Mutations in an antibody Fv modelled against a Rhodobacterales PC4 domain protein

The starting design was an antibody Fv whose heavy chain (HC) and light chain (LC) loops sat over a turn between two strands, and the nearby N-terminus, of its target, a transcriptional coactivator p15 (PC4) C-terminal domain-containing protein from Rhodobacterales. All structures were predicted, and all binding outcomes were computed from them rather than measured.

Target sequence: MTHQPIHKIRLGLITATIWDNDGFYSVDLSRSYRDKDGNWQNTATFSQADLLNIAKCAERAEIWISRKTHAAQ

Starting design: VH: QVQLVQSGAEVKKPGSSVKVSCKASGGTFSIIGISWVRQAPGQGLEWMGRIIPRDGSTNYAQKFQGRVTITADKSTSTAYMELSSLRSEDTAVYYCARRALIDLGPPLIVIMDVWGQGTAVTVSS VL: DIQMTQSPSSLSASVGDRVTITCRASQSIDNRLSWYQQKPGKAPKLLIYAASTLQSGVPSRFSGSGSGTDFTLTITSLQPEDFATYYCQQTYDHRRTFGQGTKVEIK

Predicted starting complex, target first:
């Protein structure tokens, strides 16, 4: 389905969501947190404690996309 | 700014092949790619396929799978569409169109915003 | 593949008329629909993408609406230059498909 992500990568509270935009791959990075009512929410605002997980999620996403595009060749 | 200039009209015999060129200027050729669309006389638009020049990946309409080959030459910013085993019903104007990304949130929207002038291909005995 | 059905196939209208063209998809395509205008002997021109967003340089008398399966192109005050054939295109599936077209003719 063109309107579902093709893959997700999670490290702790950080998620990298990978989309296939008809041959152009894009990645969303988000952080999960609990709001004041105890419900899980997502944000694109990150703290210092999240930055290494973001970097690793980004690296893994790049590797995943690279493998996907090489396999299609 | 982006212009797509296509090769000239062609007359072909049934059973032969035709290769239409589409030269892009303006620098977006290699990132998003080119689509091909045809239109038979008095008929509607028919999407044929597209290519992403950076990695050469293609996607073809089912109707043309096996007969169409879309290629690109990044060094000349030129895309090519080759249609083989031509029949009279392949008589049409063939257009190339630039693909562009619009970021309105994921997934991104891919549009065809700039079109070539068209190439008339006539298949007759 | 996703089938796109336009209605009507043709219509006659006068300058100043309000014209409405519909497009139906064989499945939900969210808002992934574009509208094109084509004049005889010319390449198609993109008018609207994402169902309702006007392409740069397109007059405000053109508008689009809809989501899911049913979409509408409206011209609020038809001008002489608007007599053309209009096509919808789904941009949801990677294998794009066009509607069969709607010819708008001068009455």
């Amino acid at each position: 389905m063109t309107h579902q992500p093709i893959h997700k990568i999670r490290l702790g509270l950080i998620t990298a969501t990978i989309w296939d935009n008809d041959g152009f791959y894009s990645v969303d990075l988000s952080r999960s947190y609990r709001d004041k009512d105890g419900n899980w929410q997502n944000t694109a605002t990150f703290s210092q404690a999240d930055l290494l997980n973001i970097a690793k999620c980004a690296e893994r996403a790049e590797i995943w996309i690279s493998r996907k595009t090489h396999a299609a060749q | 700014q982006v212009q797509l200039v296509q090769s000239g009209a062609e007359v072909k015999k049934p059973g032969s092949s035709v290769k239409v060129s589409c030269k892009a200027s303006g620098g977006t050729f290699s990132i998003i790619g080119i689509s091909w669309v045809r239109q038979a006389p008095g008929q509607g638009l028919e999407w044929m396929g597209r290519i992403i020049p950076r990695d050469g990946s293609t996607n073809y309409a089912q109707k043309f799978q096996g007969r169409v080959t879309i290629t690109a030459d990044k060094s000349t910013s030129t895309a090519y569409m080759e249609l083989s085993s031509l029949r009279s019903e392949d008589t049409a104007v063939y257009y190339c169109a630039r693909r562009a990304l619009i970021d309105l949130g994921p997934p991104l929207i891919v549009i065809m915003d700039v079109w070539g002038q068209g190439t008339a291909v006539t298949v007759s005995s | 593949d996703i089938q796109m059905t336009q209605s009507p196939s043709s219509l006659s209208a006068s300058v100043g008329d309000r014209v409405t063209i519909t497009c139906r998809a064989s499945q939900s395509i969210d808002n992934r629909l574009s509208w094109y205008q084509q004049k005889p002997g010319k390449a198609p021109k993109l008018l609207i993408y994402a169902a309702s967003t006007l392409q740069s340089g397109v007059p405000s008398r053109f508008s689009g609406s809809g989501s899911g399966t049913d979409f509408t192109l409206t011209i609020t005050s038809l001008q002489p230059e608007d007599f053309a054939t209009y096509y919808c295109q789904q941009t949801y599936d990677h294998r794009r498909t066009f509607g069969q077209g709607t010819k708008v003719e001068i009455k």

Numbering is sequential along each chain, and residues without an HC or LC prefix belong to the target. Asp22, in the turn, formed salt bridges with HC Arg50, HC Arg99 and LC Arg96, and its backbone hydrogen-bonded to LC His94. Around it, HC Ile52 lay against Gly23, HC Leu101 against Phe24, and HC Leu108 against Asn21 and Phe24. HC Pro106 and HC Pro107 covered Trp19, while LC Asp30, LC Arg32 and LC Tyr92 met His3. Each round was compared with the best design so far, termed the reference.

In round 1, the binder carrying HC L108Y was predicted to attach about as firmly as the reference, and the mutation was not retained. The leucine had touched Asn21 and Phe24 and made a backbone hydrogen bond to Asn21. The tyrosine could not be placed reliably, although a bond made through the backbone might survive a change of side chain.

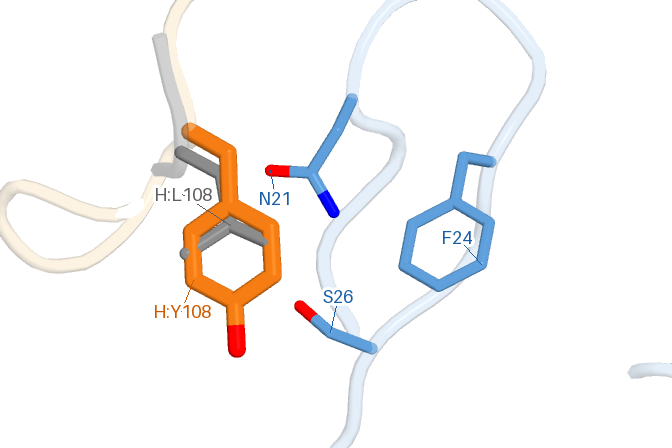
HC L108Y near Asn21, Phe24 and Ser26, with the old side chain in gray, the new one in orange and target residues in blue. Each close-up shows one of several predicted models, with close polar atoms joined by dashes; the text follows the consensus of the predictions, so the two can differ.

In round 2, the HC L101I change decreased predicted affinity and was discarded. The leucine had rested against Phe24, whereas the position of the isoleucine was uncertain. Since the two are similarly hydrophobic, branching closer to the backbone may have spoiled the fit to the ring.

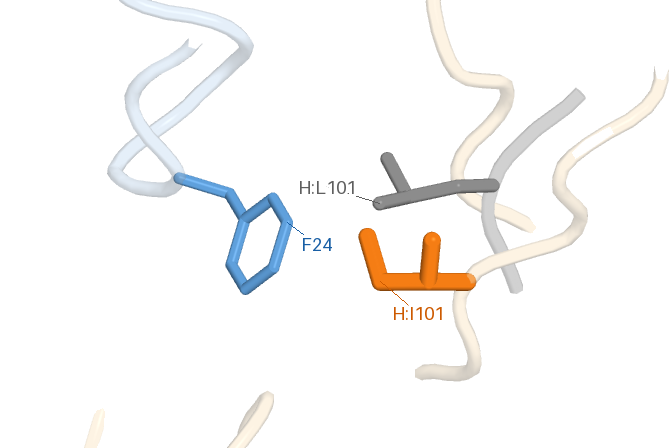
HC L101I beside target Phe24.

In round 3, the HC L101N variant was expected to bind worse, so leucine again stayed. The model gave no dependable placement for asparagine, but a polar amide is plausibly a poor partner for Phe24. Together, the two substitutions suggested that both shape and hydrophobicity mattered here.

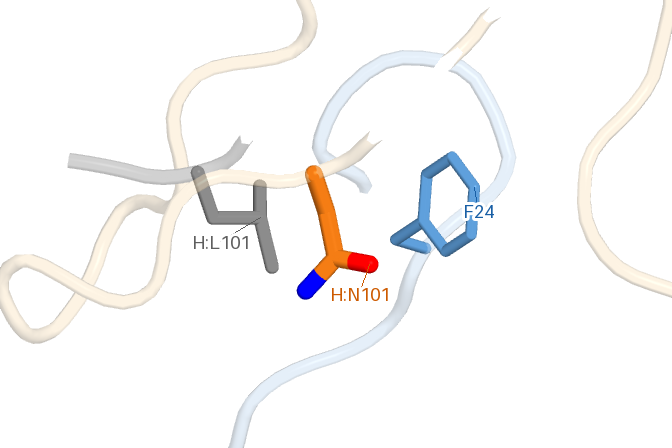
HC L101N beside target Phe24.

In round 4, the LC H94L variant lost to the reference on computed affinity and was dropped. The histidine had contacted Thr2, Asp20 and Asp22 and hydrogen-bonded to the Asp22 backbone. Leucine, whose contacts were unresolved, cannot make that side-chain bond and probably suited the polar surroundings less well.

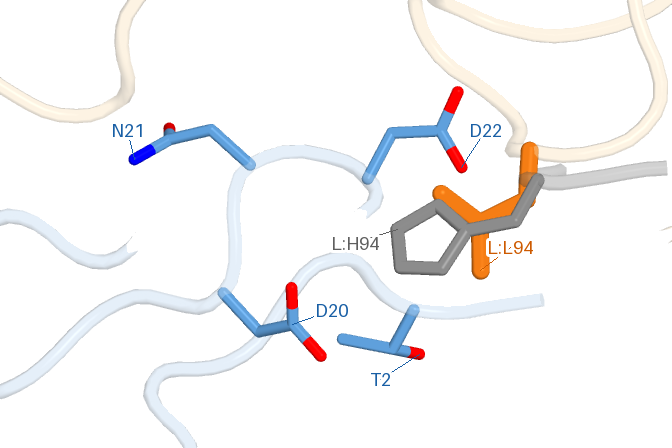
LC H94L with target Thr2, Asp20, Asn21 and Asp22.

In round 5, the variant with HC G56L and HC P106R was a stronger predicted binder and became the reference. HC Arg106 kept the proline's contacts with Trp19 and Asp28 and added a salt bridge to Asp28. HC position 56 had no persistent target contact before or after. Elsewhere, Phe24 gained HC Ile32 as a neighbour and lost HC Leu108. The new charge pair offered a plausible explanation, but neither mutation was tested alone.

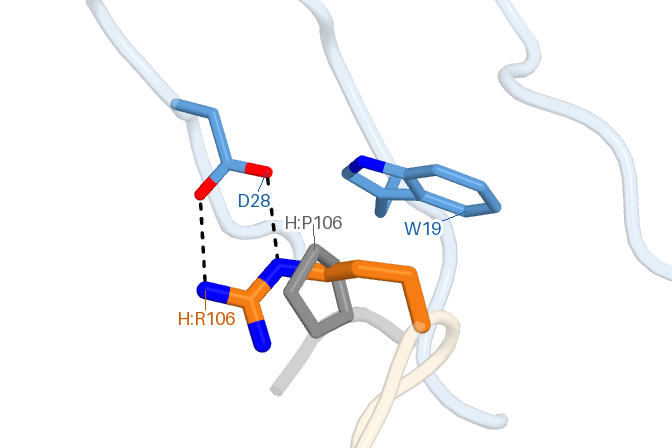
HC P106R with target Trp19 and Asp28.

In round 6, the binder carrying HC R50Y was predicted to attach far less firmly, and the reference stood. The arginine had lain against Asp22 and formed a salt bridge with it. Tyrosine found no well-defined position, and the loss probably reflected putting a bulky neutral ring where a positive charge had met the carboxylate.

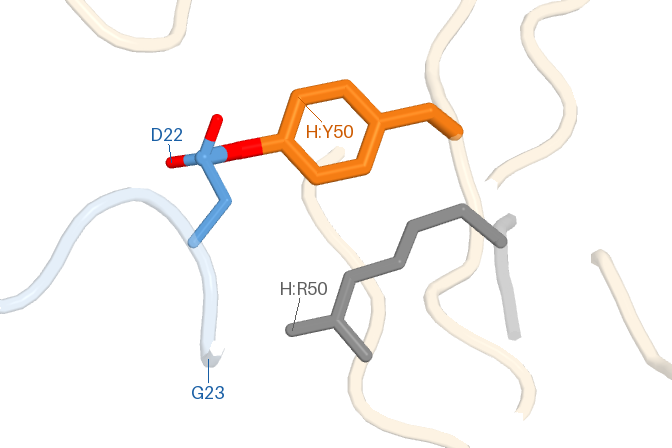
HC R50Y with target Asp22 and Gly23.

In round 7, combining HC L108Y with LC Y92S sharply decreased computed affinity, and neither was kept. HC Leu108 and LC Tyr92 had contacted Asn21 and His3, respectively, each also making a backbone hydrogen bond. Neither replacement could be located with confidence. The tie in round 1 cast suspicion on the serine, although that comparison used an earlier reference and a joint effect remained possible.

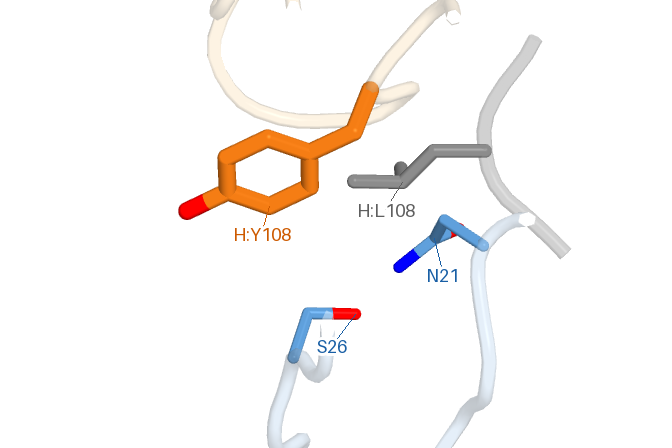
HC L108Y with target Asn21 and Ser26.

In round 8, the variant with HC R106E and LC R96T was expected to bind far worse and was rejected. HC Arg106 had paired with Asp28 and LC Arg96 with Asp22. The new side chains were not reliably modelled, but neither could form those salt bridges, and glutamate might have repelled Asp28. Their shares of the loss could not be separated.

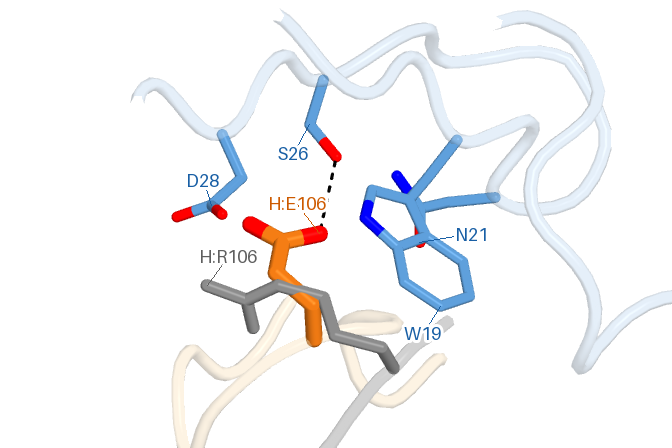
HC R106E with target Trp19, Asn21, Ser26 and Asp28.

In round 9, the HC D55Y variant won on predicted affinity and replaced the reference. The aspartate had only grazed Thr69 and Gln73, whereas tyrosine settled against Tyr25 on a strand and Thr69 on the helix. The larger aromatic side chain apparently covered a surface that the short acid had left mostly unused.

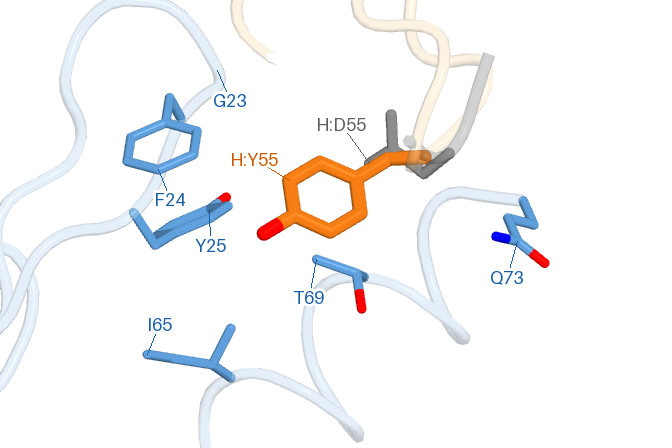
HC D55Y with target Gly23, Phe24, Tyr25, Ile65, Thr69 and Gln73.

In round 10, the variant with HC L108Y and LC Y92P was modelled as a roughly equivalent binder, leaving the reference unchanged. HC Tyr108 preserved the contact and backbone bond with Asn21 and also reached Ser26. LC Tyr92 had hydrogen-bonded along Met1, Thr2 and His3, but the proline merely touched Met1. LC Asp30 gained a hydrogen bond to His3, while LC His94 lost its hold on Asp22. Gains and losses may have balanced, and the tie argued against explaining round 7 simply by the missing LC Tyr92 ring.

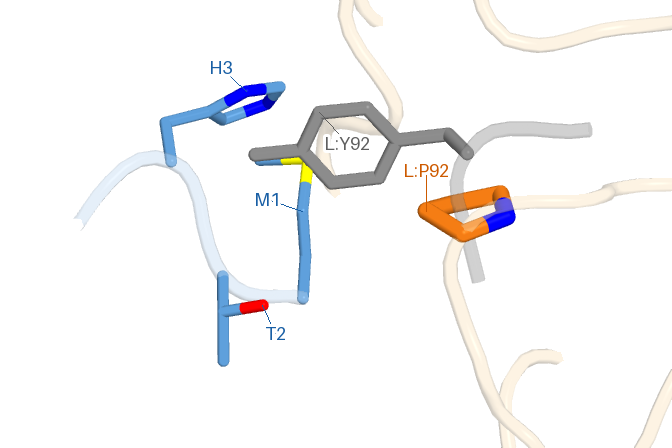
LC Y92P with target Met1, Thr2 and His3.

In round 11, the binder carrying HC R99M and HC L108K was predicted to attach more firmly, and both mutations were carried forward. HC Met99 rested against Asp22 in place of the arginine's salt bridge and hydrogen bond, while HC Lys108 engaged Asn21 as the leucine had. Phe24 lost HC Ile31 but gained HC Arg54 and HC Tyr55, and the latter also hydrogen-bonded to the Tyr25 backbone. This closer seating of the second HC loop may have outweighed the lost charge pair, though neither mutation could be credited individually.

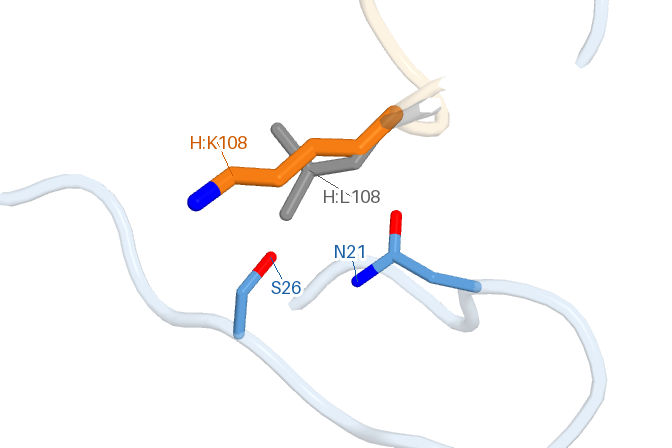
HC L108K with target Asn21 and Ser26.

In round 12, the HC I32R and HC R106Q changes together decreased predicted affinity and were set aside. HC Arg32 touched Phe24, as the isoleucine had. HC Gln106 stayed against Trp19 and Asp28 but exchanged the salt bridge for hydrogen bonds to Ser26 and Asp28. The contacts that HC Arg54 and HC Tyr55 had just gained disappeared, although HC Met99 and HC Val110 now met Phe24, and HC Arg50 pressed against Asp22. Either the lost charge pair or the rearrangement could have been responsible.

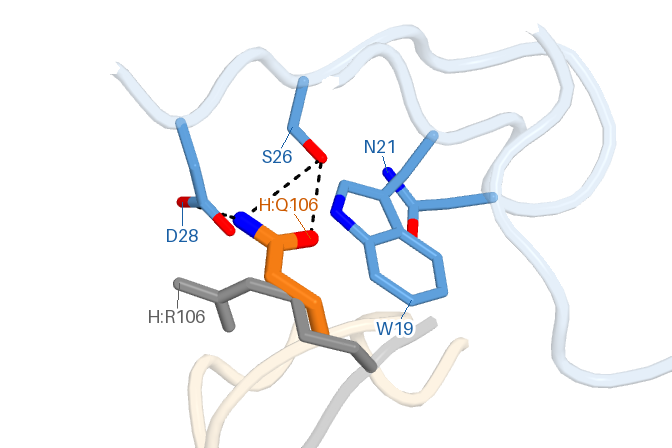
HC R106Q with target Trp19, Asn21, Ser26 and Asp28.

In round 13, the HC I52Y variant was expected to bind worse and was not adopted. The isoleucine had touched only Gly23, whereas tyrosine spread over Asp22, Gly23 and Phe24 and hydrogen-bonded to Asp22. However, HC Met99 lost contact with Asp22 and HC Val110 with Asn21. The ring may have made its extra contacts by crowding its neighbours away from the turn.

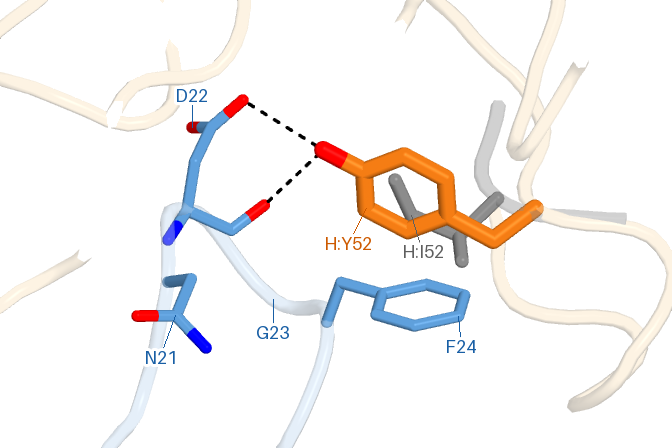
HC I52Y with target Asn21, Asp22, Gly23 and Phe24.

In round 14, the HC R54L variant roughly tied with the reference on computed affinity, so arginine remained. Both side chains leaned on Phe24, suggesting that this contact depended on nonpolar surface, which either could supply, more than on charge.

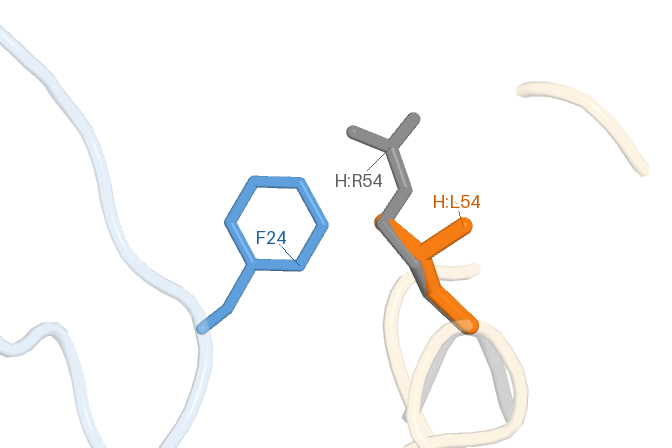
HC R54L beside target Phe24.

In round 15, the HC Y55F variant was predicted to be an about equivalent binder, and tyrosine was kept. Phenylalanine stayed against Phe24 and Tyr25 and reached Ile65, but gave up the contacts with Gly23 and Thr69 and the hydrogen bonds to Tyr25 and Gln73. Elsewhere, HC Leu56 met Gln73 and HC Pro107 met Asn21, while HC Met99 left Asp22. The aromatic ring therefore seemed to matter more than its hydroxyl.

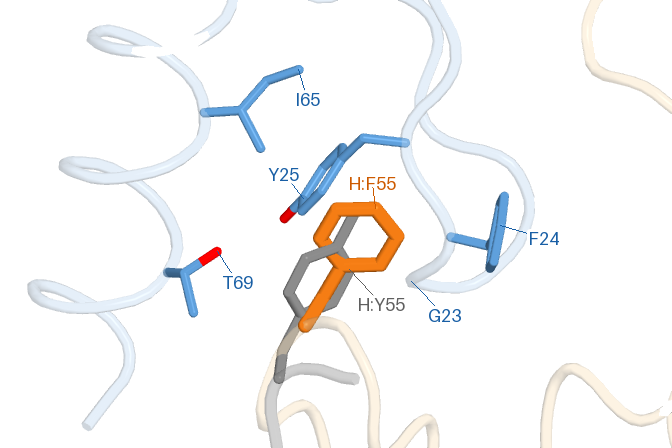
HC Y55F with target Gly23, Phe24, Tyr25, Ile65 and Thr69.

In round 16, the binder carrying HC P107Y and HC K108S was predicted to attach far less firmly, and both were discarded. The proline had sat against His3 and Trp19, and the lysine had held Asn21 through packing and a backbone bond. No trustworthy arrangement emerged for either replacement. Removing proline may have loosened the loop, but an effect of the serine could not be excluded.

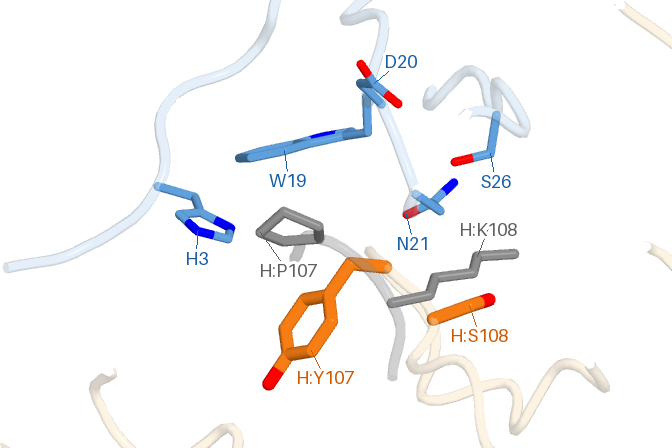
HC P107Y and HC K108S laid onto the earlier design's pose, with target His3, Trp19, Asp20, Asn21 and Ser26.

The best design overall was that of round 11, carrying HC D55Y, G56L, R99M, P106R and L108K with an unchanged LC. It was predicted to bind far better than the starting design, and its interface was modelled with moderate confidence.

Final design: VH: QVQLVQSGAEVKKPGSSVKVSCKASGGTFSIIGISWVRQAPGQGLEWMGRIIPRYLSTNYAQKFQGRVTITADKSTSTAYMELSSLRSEDTAVYYCARMALIDLGRPKIVIMDVWGQGTAVTVSS VL: DIQMTQSPSSLSASVGDRVTITCRASQSIDNRLSWYQQKPGKAPKLLIYAASTLQSGVPSRFSGSGSGTDFTLTITSLQPEDFATYYCQQTYDHRRTFGQGTKVEIK

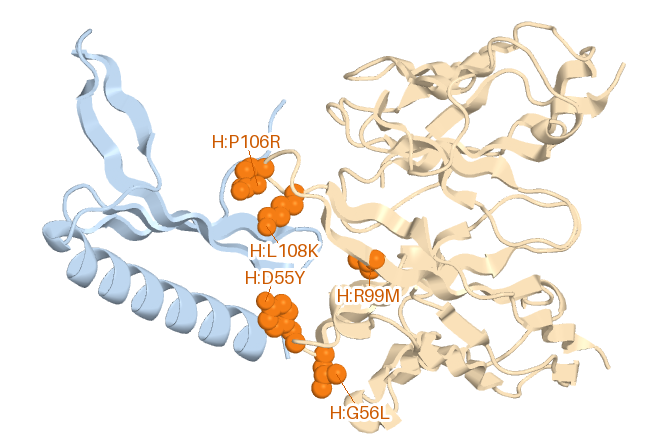
The final complex, with the target in pale blue, the binder in pale orange and side chains that differ from the start as orange spheres.

Overall, the predictions favored a binder that met the target's aspartates with positive charge: HC Arg50 and LC Arg96 at Asp22, and HC Arg106 at Asp28 beside Trp19, although only HC Arg50 was tested alone. They also favored an aromatic ring at HC 55 against Phe24 and Tyr25, leucine at HC 101 against Phe24, the compact isoleucine at HC 52 over Gly23, and histidine at LC 94 beside Asp22. HC 54 accepted arginine or leucine, HC 99 accepted methionine in a paired change, and HC 108 kept its backbone bond to Asn21 as leucine, tyrosine or lysine. The changes to avoid, by these predictions, were tyrosine at HC 50 or HC 52, isoleucine or asparagine at HC 101, and leucine at LC 94. Paired mutations argued more tentatively against removing the positive charge at HC 106 or LC 96, replacing HC Pro107, or introducing arginine at HC 32 or serine at LC 92 or HC 108.